A tyrosine on one strand of the target stood out from its neighbours, being hydrogen-bonded by both the backbone and a side chain of the starting antibody Fv. The target was a YwqK family antitoxin from a toxin-antitoxin system of a Hydrogenedentes bacterium. All structures and binding effects here were model predictions, and experiments might show otherwise.

The target sequence was: MAAKKSKPAPFVKYHRDGTVWAKGQTVDGAPVGYWEWFRKDGVIMRSGYFDENGAQTGEWTTYNRNGDVYKVTSVKSKPPRPKRK

The starting design was: VH: DVQLQESGPSLVKPSQTLSLTCSVTGDSIRNAHWSWIRKFPGNRLEYMGFVIFRRGSYYNPSLKSRISITRDTSKNQYYLDLNSVTTEDTATYYCANYPLFYWGQGTLVTVSA VL: DIVLTQSPATLSVTPGNSVSLSCRASQSVSDKLHWYQQKSHESPRLLIKYATTLESGIPSRFSGSGSGTDFTLSINSVETEDFGMYFCQQSDSLPLTFGGGTKLEIK

Backbone model:
């Protein structure tokens, strides 16, 4: 029988003081999809995307201390996954 | 393949709000940043801004007080609102991904009385 | 804002000849410079991404070179279908900016 694919599970991690540090979702412990990171004052610091293999993909955005977009970096294409034969 | 299609009115009166929709097929708008660009008569192109899936937008400072870019992930659409238009806002409007590798067909919007 | 200056503004060429189009940035954009073709009443068509990478489906007579501030689009043996507008665009810094374009026309 083929292994059943896990559904993405919400994930939140906190700074030592209890404020949100990171949030997104995981599949089998690996990050997938859209993720956000926050400073201790609650202001967003970074956001980005992970592919189904947990690798960075798409646009990664840095925010200034006011939460405004400061910089965007696009991840260039990565090697294609091997196809099964 | 990702495809983008602009829609909305082709004629808007001065002082009104220009409102356009971009429909995206072949990918989820959850997976990228999505942009609006316009091309004026005379071939000058202007980057207007982008929306991020869950949070926030970036707007070109030249438009910041007049522009809003929003999205609806359930419809796989994102939107442009440009307030208080004048005849100088007459242009062809395009939707595109970031960093502008996939473009829609464009829609001409004329602002006149 | 990063200014992209394209030259020449208009380039007249006989089909079969080769041409080069210039794009100069007011500050370094590293390799984050992209080239597009746009014909009348059509959307832009990506030709070259990241200064030198030919987009899938684009004829090999197109090529890109340069980095930093000076970039060139080359078309070997221009064909009649190549006439139209060409512009460069940078994605290094916000806002994204475009060159003023080079019109390629038949001589």
């Amino acid at each position: 029988m083929a292994a059943k694919k896990s559904k993405p599970a919400p994930f939140v991690k906190y700074h030592r003081d209890g404020t949100v540090w990171a949030k997104g979702q995981t599949v089998d412990g690996a990050p997938v999809g859209y993720w956000e990171w926050f400073r201790k004052d609650g202001v967003i610091m970074r956001s980005g995307y992970f592919d189904e293999n947990g690798a960075q993909t798409g646009e990664w955005t840095t925010y200034n201390r006011n939460g405004d977009v400061y910089k965007v970096t696009s991840v260039k294409s990565k090697p294609p996954r091997p196809k099964r034969k | 393949d990702v495809q983008l299609q602009e829609s909305g009115p082709s004629l808007v009166k001065p002082s009104q709000t220009l409102s356009l929709t971009c429909s995206v097929t072949g990918d989820s708008i959850r997976n990228a940043h999505w942009s609006w660009i316009r091309k004026f008569p005379g071939n000058r192109l202007e980057y207007m801004g982008f929306v991020i899936f869950r949070r926030g937008s970036y707007y070109n400072p030249s438009l910041k007080s007049r522009i809003s870019i929003t999205r609806d992930t359930s419809k796989n659409q994102y939107y442009l609102d440009l307030n208080s238009v004048t005849t100088e806002d007459t242009a062809t409007y395009y939707c595109a991904n970031y960093p502008l590798f996939y473009w829609g067909q464009g829609t001409l919007v004329t602002v006149s009385a | 804002d990063i200014v992209l200056t394209q030259s020449p503004a208009t380039l007249s060429v006989t089909p079969g000849n080769s041409v080069s189009l210039s794009c100069r940035a007011s500050q370094s954009v590293s390799d984050k410079l992209h080239w597009y073709q746009q014909k009348s009443h059509e959307s832009p068509r990506l030709l070259i991404k990241y200064a030198t990478t030919l987009e899938s489906g684009i004829p090999s007579r197109f090529s890109g070179s340069g980095s930093g501030t000076d970039f060139t689009l080359s078309i070997n043996s221009v064909e009649t279908e190549d006439f139209g507008m060409y512009f460069c665009q940078q994605s290094d810094s916000l806002p994204l900016t475009f060159g003023g374009g080079t019109k390629l026309e038949i001589k």

Binder residues carry H: or L: for the heavy or light chain, numbered sequentially along each, and target residues have no prefix. That tyrosine, Tyr49, met H:Ala32 and H:His33 of CDR-H1. CDR-H2 covered Tyr34, Ile44, Tyr63, Val69 and Val72 and formed a salt bridge with Glu36. CDR-H3 lay against Glu59 and Val72, while the light chain reached Lys76 in a loop.

The first step checked L:Y50L with L:L94Y in silico, and the pair looked like a downgrade. In CDR-L2, L:Tyr50 had rested against Lys76, whereas leucine found no lasting partner. The new CDR-L3 tyrosine leaned on Val69, but several CDR-H2 contacts fell away. Losing an aromatic face beside the lysine may have mattered, although the two effects could not be separated.

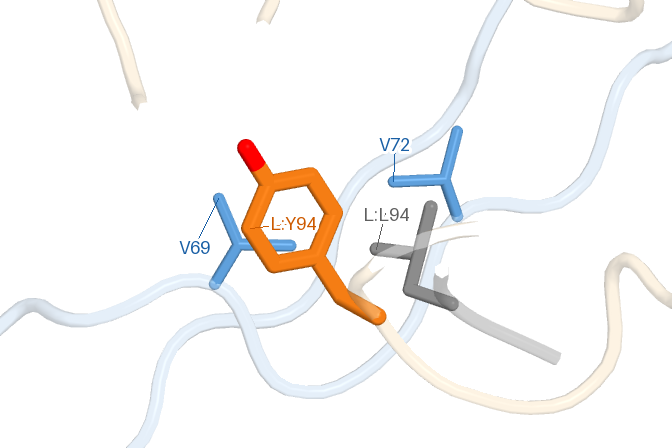
L:L94Y is shown near Val69 and Val72, with the old side chain gray, the new one orange and target residues blue. Throughout, dashed lines are the polar contacts of just the one model drawn; the discussion ignores those that don't recur across predictions.

The short version for H:F53L was likely worse binding. Both side chains lay against Tyr34 from CDR-H2, so the contacts did not explain the difference. The starting design remained the running best.

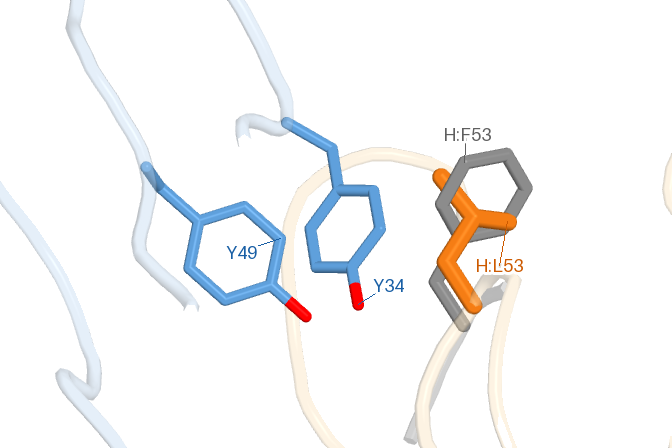
H:F53L is shown beside Tyr34 and Tyr49.

According to the model, H:A32S likely enhanced binding. Serine kept the backbone hydrogen bond to Tyr49 and added a hydrogen bond to Glu59, while H:His33 gained contact with Val72 and H:Phe53 a backbone hydrogen bond to Tyr34. A small hydroxyl plausibly suited this spot beside a carboxylate, and the replacement was carried forward.

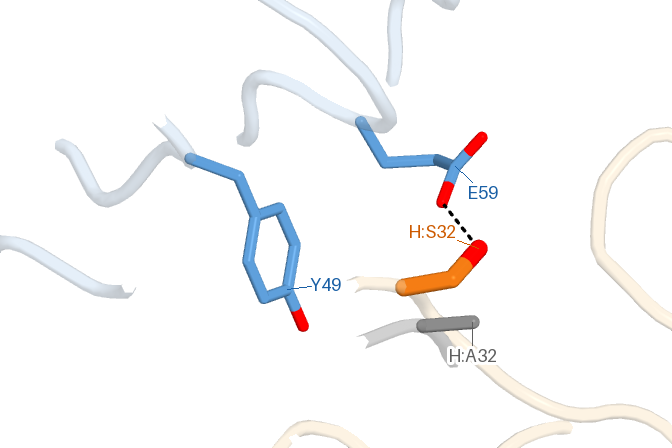
H:A32S is shown with Tyr49 and Glu59.

H:S57T was likely a setback. This CDR-H2 serine had no stable contact with the target, and threonine only grazed Val69. Backbone hydrogen bonds to Glu59 and Tyr34 were lost elsewhere, and H:Arg54 came near the similarly charged Lys23, suggesting that the branched side chain disturbed the loop's seating.

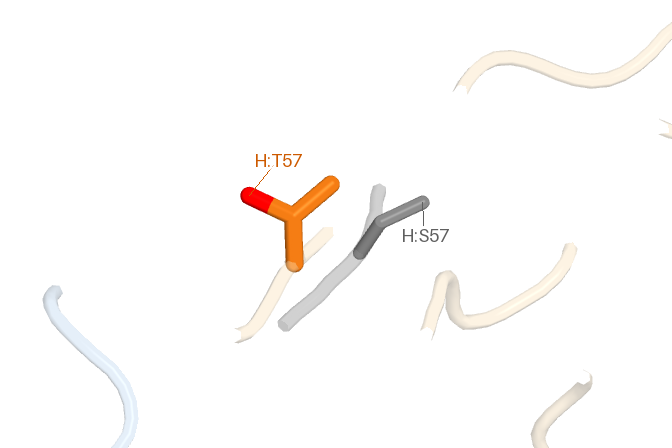
H:S57T is shown with no target residue close enough to draw.

Checked in silico, L:S91A with L:S93D looked like an upgrade. Neither CDR-L3 position held the target before or after, but L:Asp92 between them gained a salt bridge with Lys71. H:Phe53 also engaged Tyr49, although H:His33 let go of Val72. The benefit was presumably indirect and could not be assigned to either replacement, and both entered the running best.

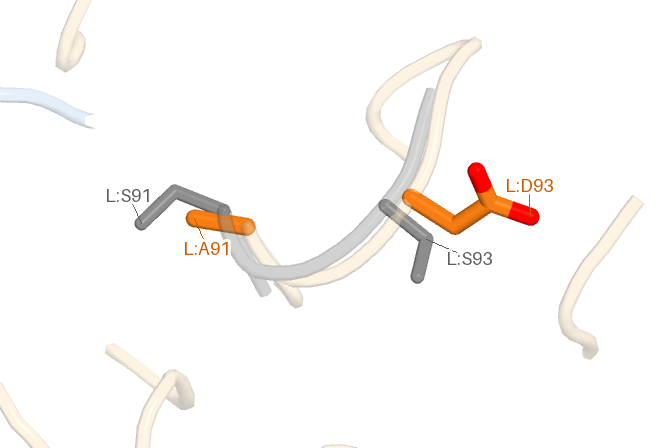
L:S91A and L:S93D are shown with no target residue within drawing range.

For L:L94Y alone, the prediction in short was much worse binding. Leucine had brushed Val69 and Val72, while tyrosine made no persistent contact. H:Phe50 lost Val72 and H:Ile52 lost Tyr63, just as in the first step, which suggested that the larger ring upset the neighbouring heavy-chain packing.

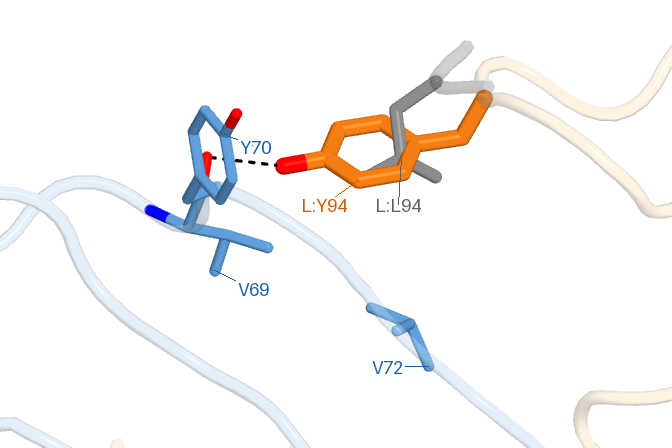
L:L94Y is shown near Val69, Tyr70 and Val72.

From what the model said, H:R55N with L:K32R likely diminished binding. In CDR-H2, H:Arg55 had paired with Glu36 and stretched across Ile44 and Tyr63, but the short, neutral asparagine merely skimmed Tyr34. In CDR-L1, arginine exchanged the lysine's awkward proximity to Lys71 for a hydrogen bond to the Ser74 backbone. The lost salt bridge seemed the likelier cost, though neither replacement was tested alone.

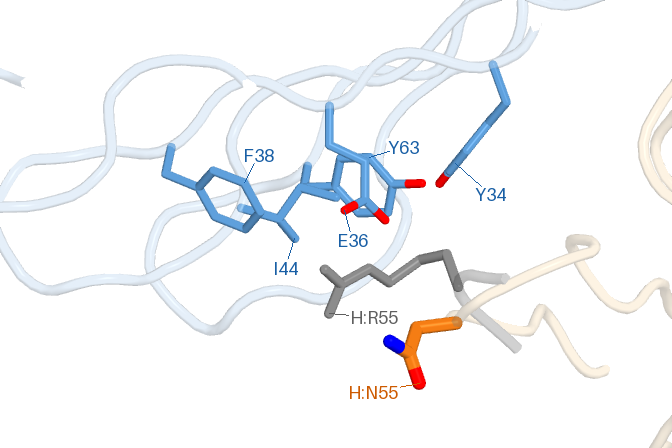
H:R55N is shown among Tyr34, Glu36, Phe38, Ile44 and Tyr63.

H:N31K with H:S32K was likely a large setback. Position H:31 stayed at the fringe of Tyr49, but H:Lys32 lacked the serine's backbone hydrogen bond to that residue, and H:Phe53 also lost hold of it. Despite the acidic Glu59 nearby, no salt bridge formed. Two long, positive side chains may have fitted poorly where the CDR-H1 backbone approached the target closely.

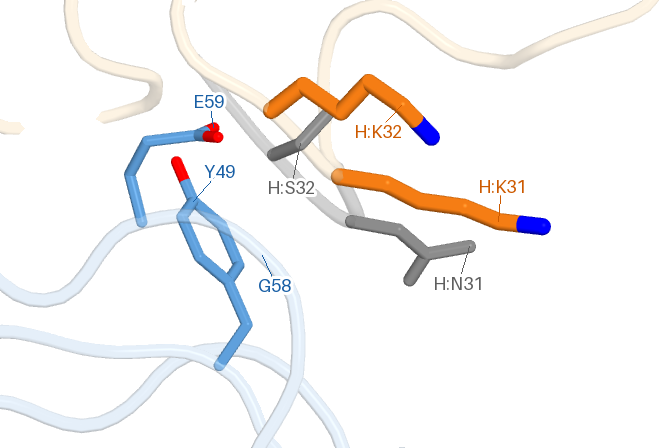
H:N31K and H:S32K are shown beside Tyr49, Gly58 and Glu59.

An in silico check of H:R30L pointed to a downgrade. Arginine and leucine alike made only glancing contact with Tyr49 from CDR-H1. H:Ser32 recovered a hydrogen bond to Glu59 that had lapsed, but backbone bonds from H:His33 to Glu59 and H:Phe53 to Tyr49 disappeared, as did the H:Ile52 contact with Tyr34. The arginine may have helped to position the loops.

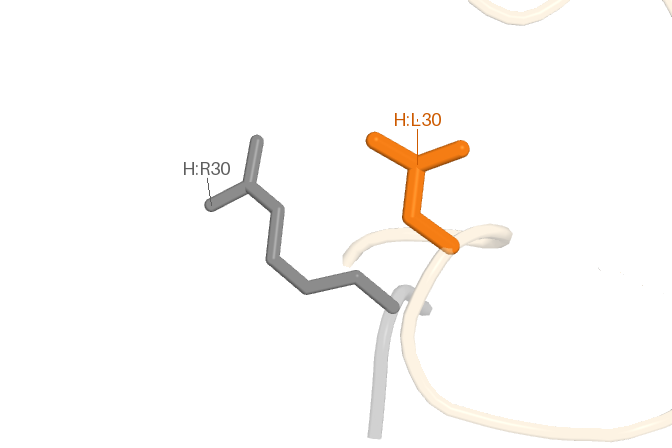
H:R30L is shown without target residues, none being near enough.

The short version for H:Y98I was likely far worse binding. The CDR-H3 tyrosine had spanned Glu59 and Val72, and with isoleucine the model could no longer place the antibody reliably. A broad ring with a polar tip probably suited this mixed acidic and hydrophobic surface better than a shorter, branched chain.

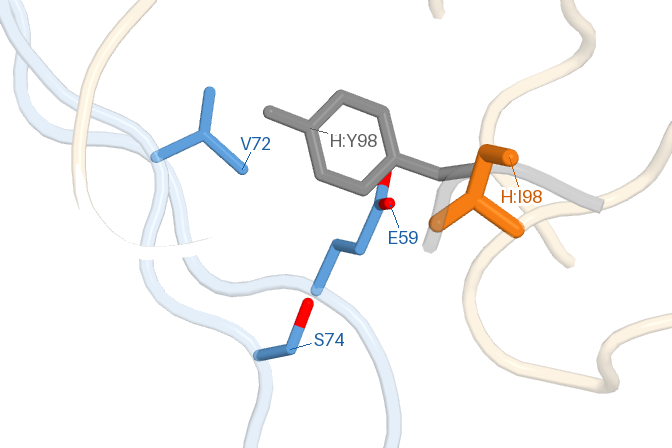
H:Y98I is shown with Glu59, Val72 and Ser74.

The model indicated that H:F53P likely enhanced binding. Phenylalanine had made packing contacts and backbone hydrogen bonds with both Tyr34 and Tyr49, whereas proline scarcely reached Tyr49. Elsewhere H:Phe50 gained Val69 and H:Ile52 lost Tyr63, so the contacts did not account for the gain. Proline restricts the backbone as leucine cannot, and may have steadied a favorable CDR-H2 turn. It joined the running best.

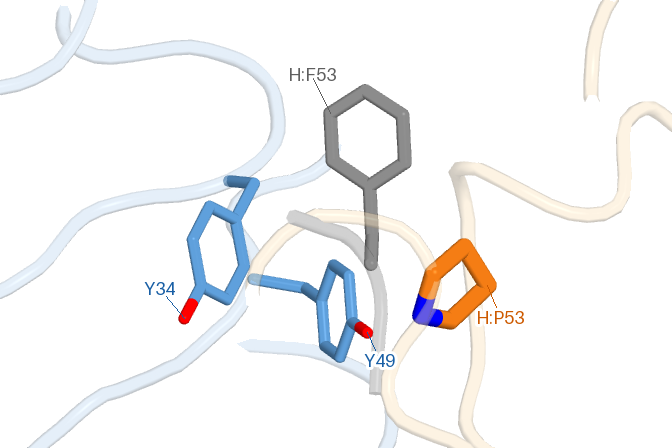
H:F53P is shown beside Tyr34 and Tyr49.

Examined in silico, H:P53S with L:L94P looked like a severe downgrade. Serine settled against Tyr34, and the light-chain proline kept the leucine's faint contacts with Val69, Tyr70 and Val72, but H:Phe50 again lost Val72. A loosened CDR-H2, a distorted CDR-L3 or both could have been responsible.

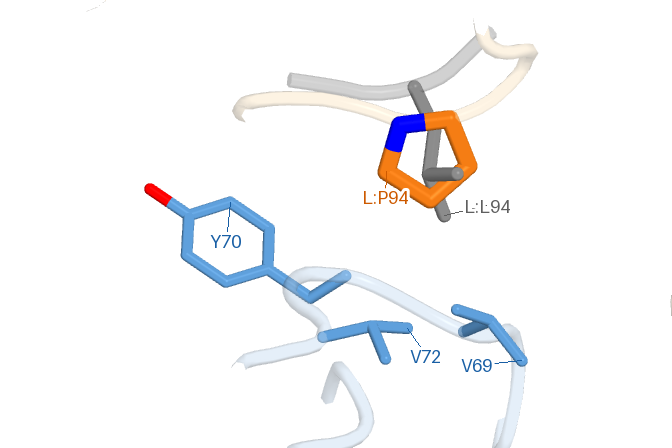
L:L94P is shown near Val69, Tyr70 and Val72.

In brief, H:S32T with H:R55P likely meant much worse binding. Threonine preserved the backbone hydrogen bond to Tyr49, but proline gave up Glu36 and Ile44. The antibody shifted, and H:Arg54 left Tyr34 to take over both partners. A salt bridge from the adjacent position was apparently no adequate substitute, although threonine may have shared in the loss.

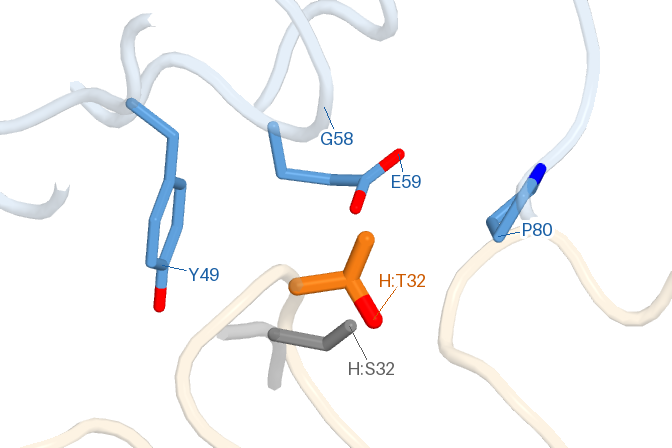
H:S32T is shown with Tyr49, Gly58, Glu59 and Pro80.

By the model's account, H:Y98S with L:Y50G likely diminished binding greatly. The rings that had covered Glu59, Val72 and Lys76 were both removed, and no dependable binding arrangement emerged. This agreed with the isoleucine result at H:98, but left the glycine's contribution unknown.

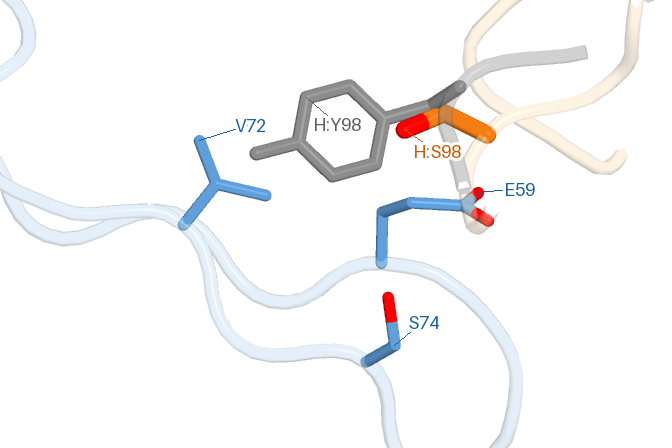
H:Y98S is shown with Glu59, Val72 and Ser74.

H:H33G with L:D92S was likely a major setback. The histidine had hydrogen-bonded to Tyr49 and Thr61, nestled against Tyr49 and Glu59, and bonded to Glu59 through its backbone. L:Asp92 had made a backbone hydrogen bond to Lys71. With both replaced, the complex could not be modelled with confidence. Removing the imidazole, which combines a flat face with hydrogen-bonding nitrogens, was the more plausible cause, though it was not isolated.

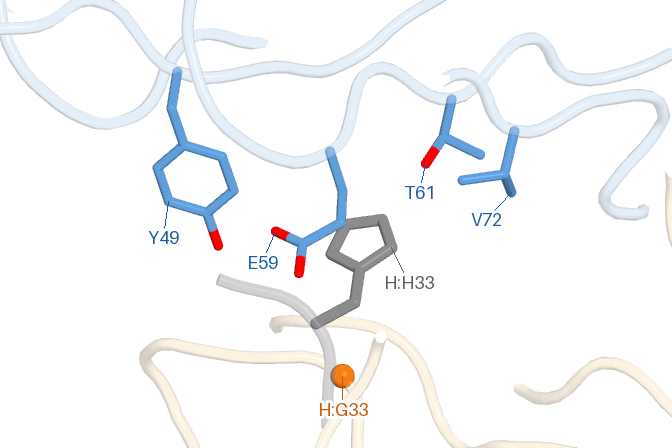
H:H33G is shown among Tyr49, Glu59, Thr61 and Val72.

L:Y50W was likely a wash. Tryptophan kept the contact with Lys76 and extended to Ser74, so either ring seemed able to support the lysine's aliphatic chain. The extra surface brought no clear predicted benefit, and tyrosine was retained.

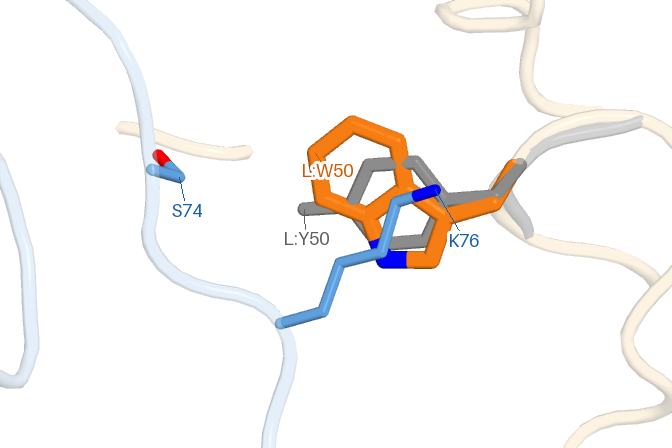
L:Y50W is shown beside Ser74 and Lys76.

The best design overall carried H:A32S, H:F53P, L:S91A and L:S93D. It had a confidently modelled interface and was predicted to be far better than the start.

Its sequence was: VH: DVQLQESGPSLVKPSQTLSLTCSVTGDSIRNSHWSWIRKFPGNRLEYMGFVIPRRGSYYNPSLKSRISITRDTSKNQYYLDLNSVTTEDTATYYCANYPLFYWGQGTLVTVSA VL: DIVLTQSPATLSVTPGNSVSLSCRASQSVSDKLHWYQQKSHESPRLLIKYATTLESGIPSRFSGSGSGTDFTLSINSVETEDFGMYFCQQADDLPLTFGGGTKLEIK

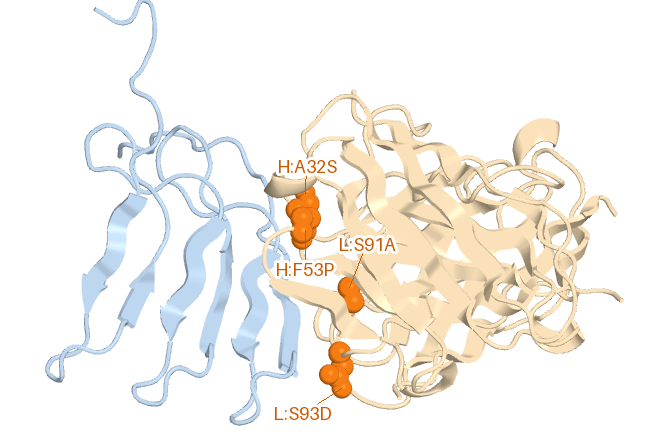
The whole final complex is shown with the target pale blue, the binder pale orange and side chains that differ from the start as orange spheres.

Taken together, the predictions favored rings laid across the target's strands: histidine at H:33 for Tyr49, Glu59 and Thr61, and tyrosine at H:98 for Glu59 and Val72. Beside them, they favored a small serine at H:32, arginine at H:55 for Glu36 and Ile44, and tyrosine or tryptophan at L:50 for Lys76, although the case for H:33 and H:55 rested on paired replacements. H:Phe50 and H:Tyr58 on the valine patch, H:Ile52 and H:Arg54 on Tyr34, and the L:Asp31 salt bridge to Lys76 also carried the interface but were never varied. Among positions with little direct contact, the model preferred proline at H:53, leucine at L:94, and L:Ala91 together with L:Asp93. It disfavored smaller non-aromatic residues at H:98, paired lysines at H:31 and H:32, tyrosine at L:94, leucine at H:30 or H:53, and threonine at H:57.